Designing a minibinder against an ExbD/TolR family protein

The target is an ExbD/TolR family protein from Christiangramia.

Target sequence: MNSQTHIQTSEAFYINIFINAEEVYYVESEKTEIDNIEQKVSAIIRNKPFKIDQPVIYRIFADRNLPMATLIDLDRKLQEAYSENISRERYLLNTVEMNIDG

Starting binder sequence: MKKVYITFKLDDGEKVRMTQEEFIMAVAIYAKENGLKPPKSPSEKYKEYGEKEKARDSEKHKAIIKYFKENGFEIIID

This is the structural model for those sequences.
């Protein structure tokens, strides 16, 4: 692929975070205690490959019945994990559960 | 090898179950098809697999598309 000086646009670096109705959090596929979310997310961002103009976007999949305060607290932790303002996509799910099955 | 699965309910009470990877891919396709702008990428060749086309024939993708069309979602950009 040849680069073009006029084309911009790097694909975003997405970080997927899940919260079920019992306030159990997963960062990507890993169950993560709330007090460790900032550290886990910061480590993911620090280890990402460098790419020009690549924003970080959180995809947050939350049970629709969670209190707003829970979502606001998560947003604060995510902002602390990264030094710039971060865009978020928030998806509300009904009765979401996550399970590991091999 | 263990896989992580996600389950959630549709509005009619039916449960949908899929792997987390299938779920994330379907969400990415839905967001792109409904005009949510992903940030720029250096080229289509370097995009992750799974965001390129609609997943028109998969029942799991149809269920996710139906759910988000009926329930919406929000984008928060600061």
């Amino acid at each position: 692929m040849n680069s073009q000086t006029h084309i911009q646009t790097s694909e975003a670096f997405y970080i997927n975070i899940f919260i079920n109705a019992e306030e159990v959090y997963y960062v990507e596929s890993e169950k993560t205690e709330i007090d460790n979310i900032e550290q886990k997310v910061s480590a993911i961002i620090r280890n990402k490959p460098f790419k020009i103009d690549q924003p970080v976007i959180y995809r947050i999949f939350a049970d629709r019945n969670l209190p707003m305060a829970t979502l606001i607290d998560l947003d604060r932790k995510l902002q602390e994990a990264y030094s710039e303002n971060i865009s978020r996509e928030r998806y509300l799910l009904n009765t979401v559960e996550m399970n590991i099955d091999g | 090898m263990k896989k992580v699965y996600i389950t959630f309910k549709l509005d009619d009470g039916e449960k949908v179950r899929m792997t987390q990877e299938e779920f994330i891919m379907a969400v990415a396709i839905y967001a792109k098809e409904n005009g949510l702008k992903p940030p720029k990428s250096p080229s289509e060749k370097y995009k992750e697999y799974g965001e390129k086309e609609k997943a028109r024939d998969s029942e799991k993708h149809k269920a996710i598309i139906k759910y988000f069309k009926e329930n919406g979602f929000e984008i928060i950009i600061d």

Every structure and every change in binding described here is a computational prediction, and none has been measured.

1. Is predicted binding preserved, improved or reduced when the starting binder, our first parent, receives V4L, K9I and I24R? Reduced. The mutations make the binder's first strand more hydrophobic and add a charge to its first helix. Neither parent nor mutant can be placed reliably on the target, so there are no contacts to explain the drop.

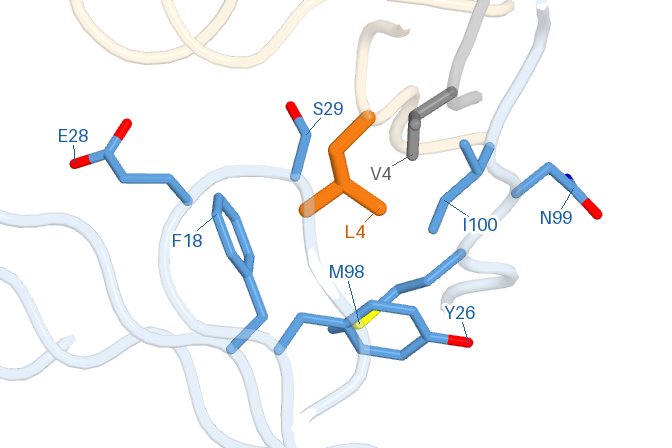
Binder mutation V4L near target F18, Y26, S29 and M98, with the old side chain gray, the new one orange and target residues blue. Each close-up shows one of several predicted models, with close polar atoms joined by dashes; a bond that most other predictions lack is treated as absent in the text.

2. Would swapping the parent for the Y5I mutant improve our design? No, it is a predicted setback. Isoleucine generally suits a strand, but putting it in place of this first-strand tyrosine leaves the binder's position on the target uncertain.

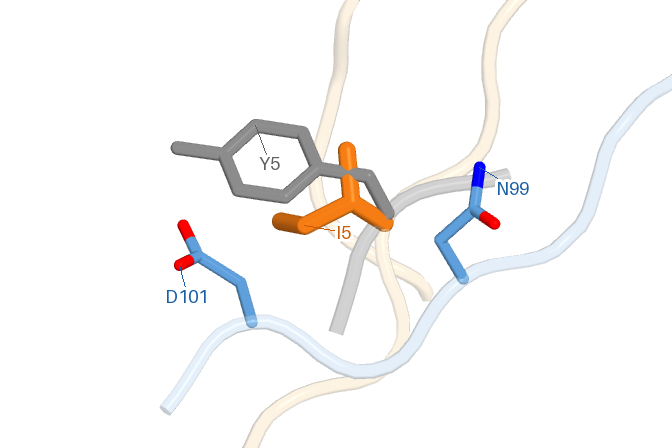
Binder mutation Y5I beside target N99 and D101.

3. Could you say whether K9I alone is a favourable change? No, it is predicted to be unfavourable. The binder's first strand trades a positive charge for a hydrophobic side chain, and there is still no dependable interface to inspect.

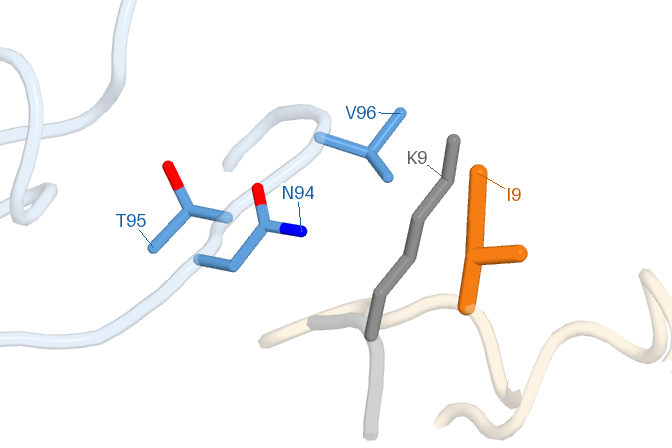
Binder mutation K9I beside target N94, T95 and V96.

4. Does modelled binding hold, rise or fall with V4Y, T7W and I77T? It falls. Two aromatic side chains enter the binder's first strand and a small polar one enters its third, without producing a well-defined complex.

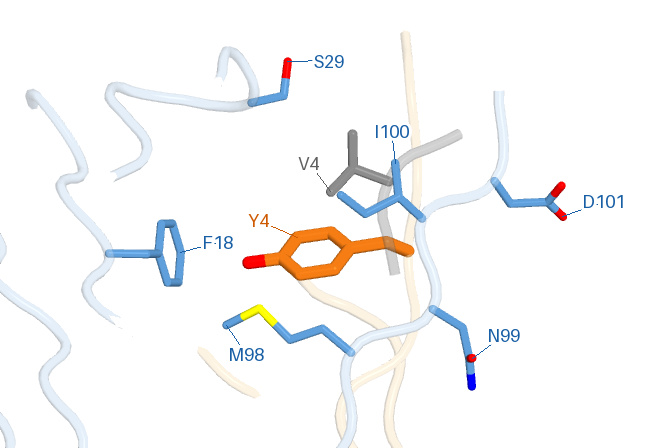
Binder mutation V4Y near target F18, S29 and M98 to D101.

5. Would the F8M mutant serve us better than the parent? No, the prediction is a step back. Flexible methionine replaces a rigid ring in the binder's first strand, but the docking is too uncertain to show why this hurts.

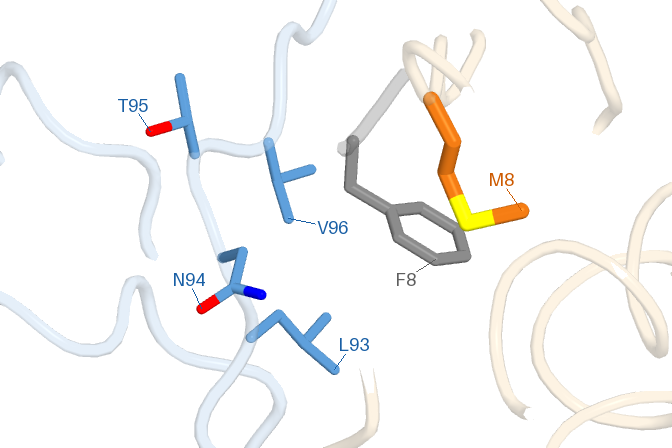
Binder mutation F8M alongside target L93 to V96.

6. Are Q20E, K40P and I77V favourable together? No, they are computed to be unfavourable. The binder gains an acid in its first helix, takes a proline in its second and loses a methyl group from its third strand. How it meets the target remains unresolved, and the starting design is still the parent.

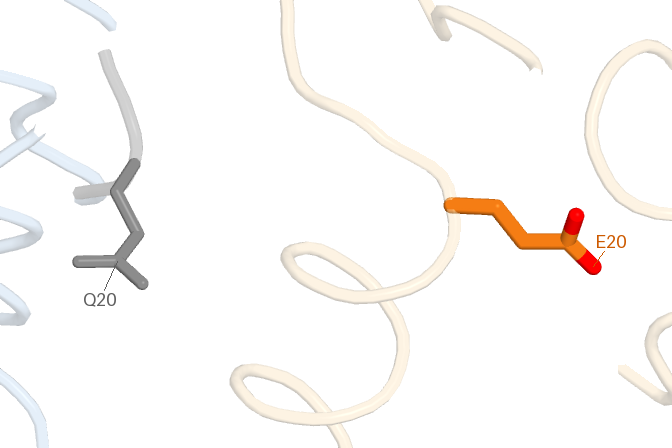
Binder mutation Q20E, with the old binder laid onto the new pose and no target residue near enough to draw.

7. Is predicted binding preserved, improved or reduced following V4L, K9I and P42M? Improved, and this mutant becomes the parent. A credible interface now appears. In the binder's first strand, L4 rests against target F18, Y26 and S29, and I9 against target V96, while M42 in the second helix meets target Y91. These hydrophobic side chains plausibly suit the exposed rings and nonpolar groups on the target's strands. V4L and K9I lost when combined with I24R, which suggests a role for P42M, though it is not tested alone.

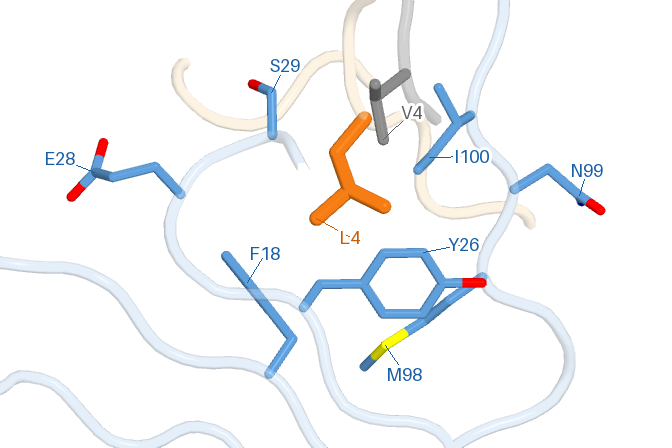
Binder mutation V4L among target F18, Y26, S29 and M98 to I100.

8. Would exchanging this parent for the L4E, I9K and D78N mutant be an improvement? No, it is a large predicted setback, and the well-defined complex is lost. Charges replace the hydrophobic side chains that met target F18, Y26 and V96. At the binder's C-terminus, asparagine cannot make the salt bridge that D78 formed with target R90. Any of the three could contribute.

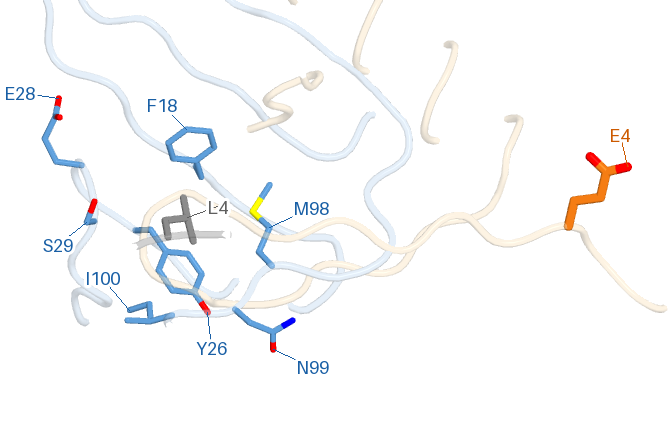
Binder mutation L4E, laid onto the parent's pose, near target F18, Y26, E28 and S29.

9. Would you call the combination of F8A, F23L and P38V favourable? Yes, it is predicted to be strongly favourable, and all three are carried forward. In the binder's first helix, L23 keeps the contacts with target F61 and L93 but gives up target F18. Binder strand position 8 only grazes the target before and after, and loop position 38 makes no lasting contact. Binder L4 gains a backbone hydrogen bond to target S29 and packing against M98 and N99, while binder V27, F68 and F73 lose contacts. Smaller side chains may let the binder settle differently, but no single mutation can take the credit.

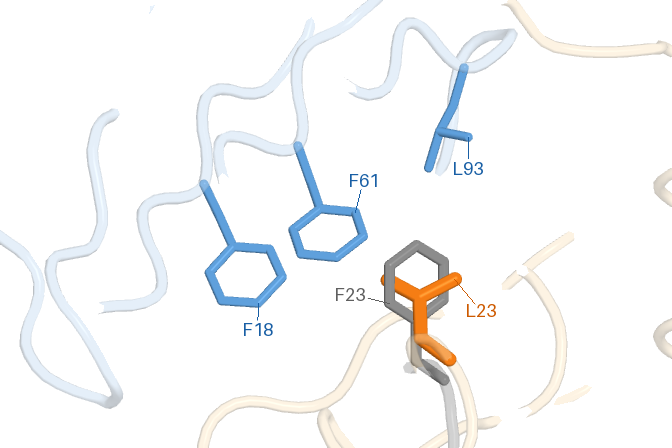
Binder mutation F23L beside target F18, F61 and L93.

10. Do I6L, Q20D and N71A preserve, improve or reduce modelled binding? They reduce it sharply. Binder Q20, in the first helix, hydrogen-bonds to target N16, S29 and the backbone of E28, whereas the shorter, charged aspartate keeps only the packing against target F18. Binder L4 also loses its newly gained contacts. Binder L6 adds target M98, and A71 in the third helix retains target R64 and N94, so Q20D is the likeliest cause, though unproven.

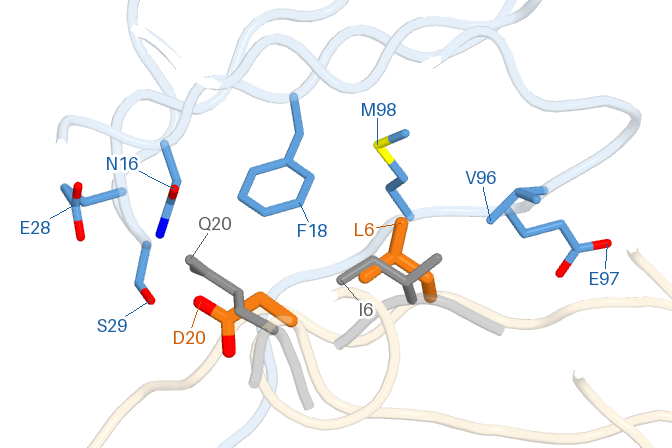
Binder mutations I6L and Q20D near target N16, F18, E28, S29, V96 and M98.

11. Would we gain by replacing the parent with the V27A mutant? No, it is a lateral change in the prediction, and the parent stays. Shortening this first-helix side chain removes its contact with target Y91, and binder L23 leaves target L93. Binder F73 now reaches target Y91, which may compensate.

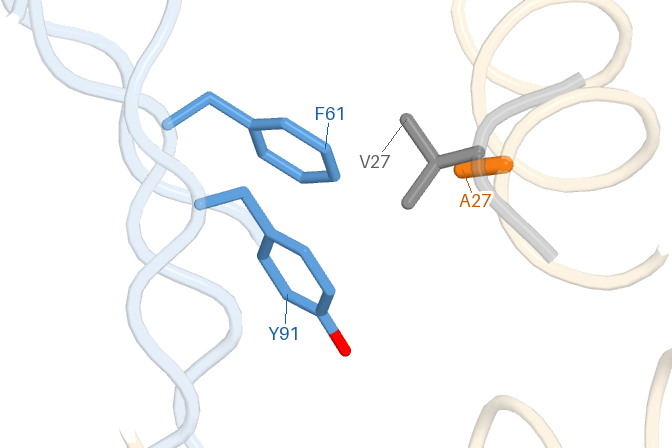
Binder mutation V27A near target F61 and Y91.

12. Could you say whether Q20F, S41A and I77K make a favourable set? No, they are predicted to be very unfavourable. Binder F20 lies against target N16, F18 and F61, but its ring cannot make glutamine's hydrogen bonds. In the second helix, S41A removes packing with target Y14 and a hydrogen bond to target E89. Binder position 77 hardly meets the target either way. Backbone pairing along the binder's first strand also shifts, so lost polar contacts and a displaced strand may both matter.

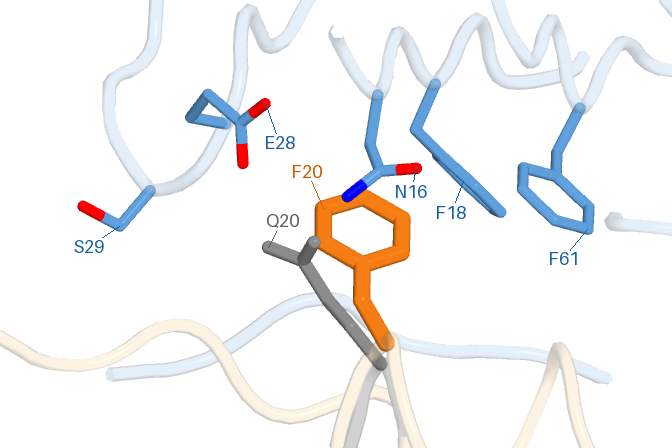
Binder mutation Q20F among target N16, F18, E28, S29 and F61.

13. Is computed binding kept, strengthened or weakened by K2E, I9P and P39F? Greatly weakened. In the binder's loops, position 2 still touches target I100, and position 39 keeps target E89 while adding Y91. Binder position 9 moves from target E97 to T95, and binder L4, N71 and F73 lose contacts. Proline lacks the backbone NH used in strand pairing, which makes I9P a reasonable suspect, although the mutations are not separated.

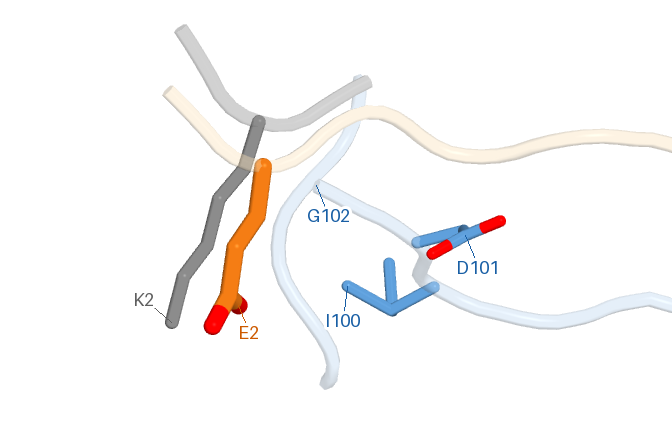
Binder mutation K2E beside target I100, D101 and G102.

14. Would swapping the parent for the Q20N mutant improve matters? No, it is a predicted setback. Asparagine still meets target F18 and hydrogen-bonds to S29, but loses the bonds to target N16 and the E28 backbone. Binder L4 also loses its hydrogen bond to target S29 and its packing with M98 and N99. The amide is retained and only a methylene is removed, so reach appears to matter here.

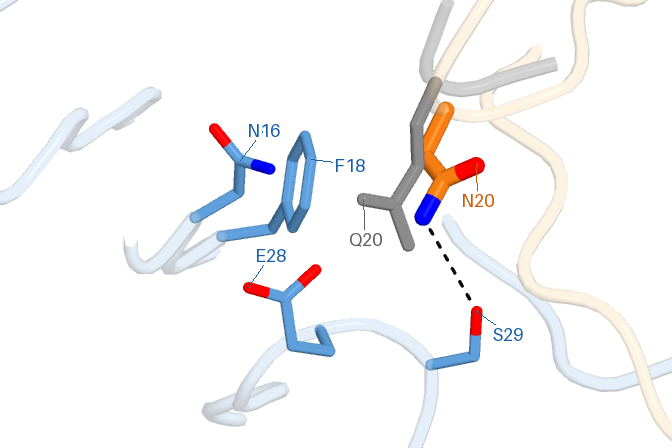
Binder mutation Q20N near target N16, F18, E28 and S29.

15. Is it favourable to introduce I6Y, I75W and D78Y? No, the prediction is far worse. In the binder's strands, Y6 keeps target F18 and V96 and adds M98, while W75 stays on target Y91. Binder Y78 gains packing and hydrogen bonds with target D75 and R90, but forfeits the salt bridges to R88 and R90. Target E97 also loses its contact with binder I9 and its salt bridge with binder K15. The added aromatic surface seemingly cannot repay the lost charge pairs.

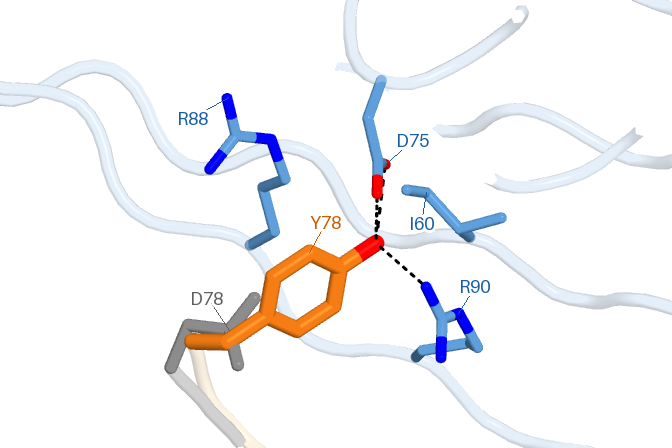
Binder mutation D78Y near target I60, D75, R88 and R90.

16. Is predicted binding preserved, improved or reduced following F73V? Improved, and the mutation joins the parent. Binder F73, in the loop before the third strand, touches only target L93, whereas valine touches both Y91 and L93. The compact, branched side chain may fit more easily between these neighbours on the target strand.

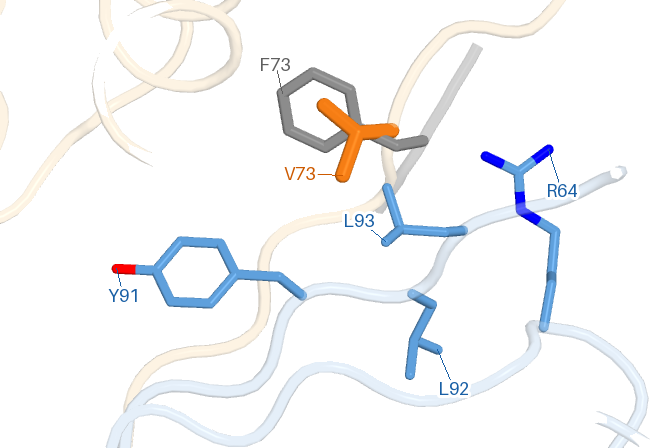
Binder mutation F73V beside target R64, Y91, L92 and L93.

17. Would the I24R mutant be an upgrade on this parent? No, it is predicted to do about as well, and it is not kept. In the binder's first helix, arginine lies against target R59 and F61 as isoleucine did, perhaps using its long aliphatic stem. It brings a like charge close to target R59, and binder Q20 loses its bond to target N16, while binder I77 gains contact with target E89. These effects may be small or may cancel.

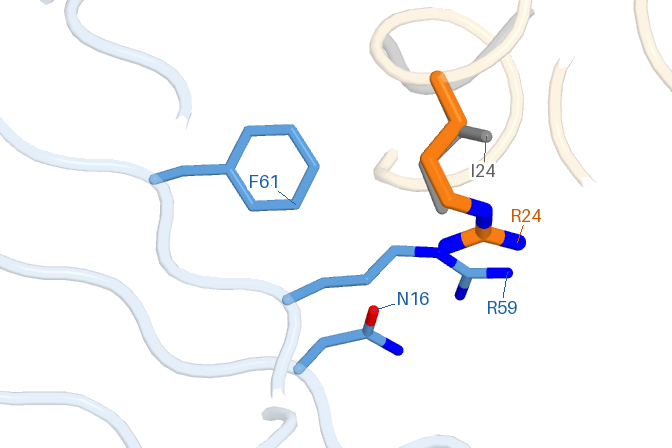
Binder mutation I24R near target N16, R59 and F61.

18. Would you expect Y5I, Y46H and K47G to be favourable? No, they are computed to be unfavourable. Binder I5 keeps the backbone pairing with target N99 and the contact with D101, and positions 46 and 47 in the second helix have no stable target contact. The mutated residues' own contacts therefore do not explain the result. Elsewhere, binder L4 loses its hydrogen bond to target S29 and binder R17 its packing with target D101, while binder Y67 gains packing with target N94.

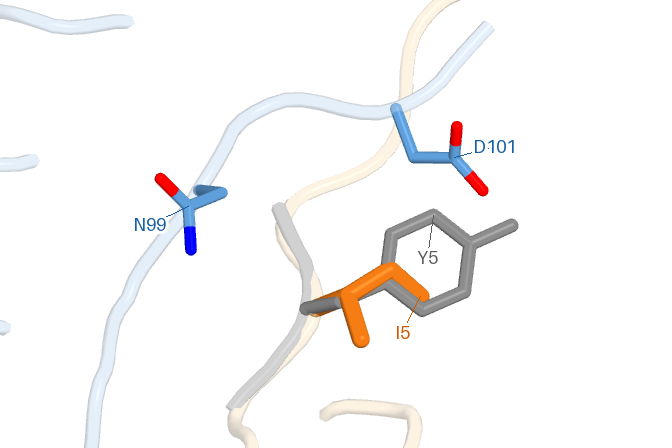
Binder mutation Y5I alongside target N99 and D101.

19. Does G72W preserve, improve or reduce modelled binding? It reduces it greatly. Binder G72, in the loop after the third helix, hydrogen-bonds to target R64 through its backbone, while tryptophan merely leans against that arginine. Glycine allows backbone angles that strain other residues, and the loop may need them to form this bond.

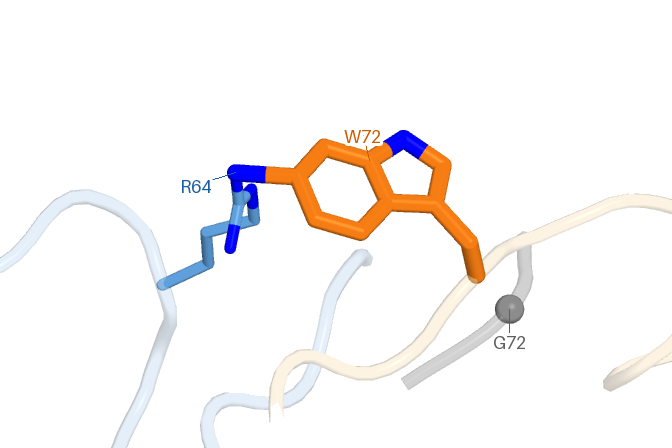
Binder mutation G72W beside target R64.

The best design is mutant 16, which carries V4L, F8A, K9I, F23L, P38V, P42M and F73V. It has a confidently modelled interface and is predicted to bind far better than the start.

Final binder sequence: MKKLYITAILDDGEKVRMTQEELIMAVAIYAKENGLKVPKSMSEKYKEYGEKEKARDSEKHKAIIKYFKENGVEIIID

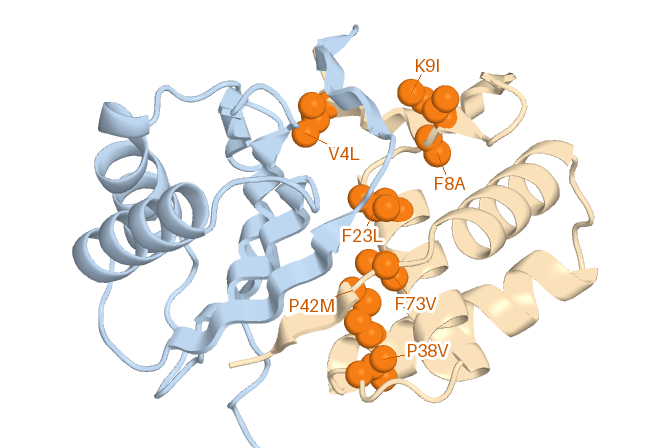
The whole final complex, with the target pale blue, the binder pale orange and the side chains that differ from the start as orange spheres.

What, then, does this target want from a binder? The predictions favour backbone pairing along two stretches. Binder K3, Y5, T7 and I9 pair with target D101, N99, E97 and T95, while binder E74, I76 and D78 pair with target L92, R90 and R88.

Around those strands, they favour medium-sized hydrophobic side chains: binder L4 and I6 against target F18, binder L23 against target F61 and L93, and binder M42 and V73 against target Y91. The preferred polar residues are glutamine at binder position 20, long enough to reach target N16, E28 and S29, and probably serine at 41 beside target Y14 and aspartate at 78 beside target R90. Glycine at binder position 72 keeps the backbone bond to target R64. Binder positions 24 and 27 are more forgiving, accepting arginine and alanine respectively.

The predictions argue against shortening binder Q20 or putting a bulky residue at G72. With less certainty, because these mutations come in groups, they also argue against charges at binder positions 4 and 9, proline in the first strand, removing the acid at 78, and large aromatics at 6, 20 and 75.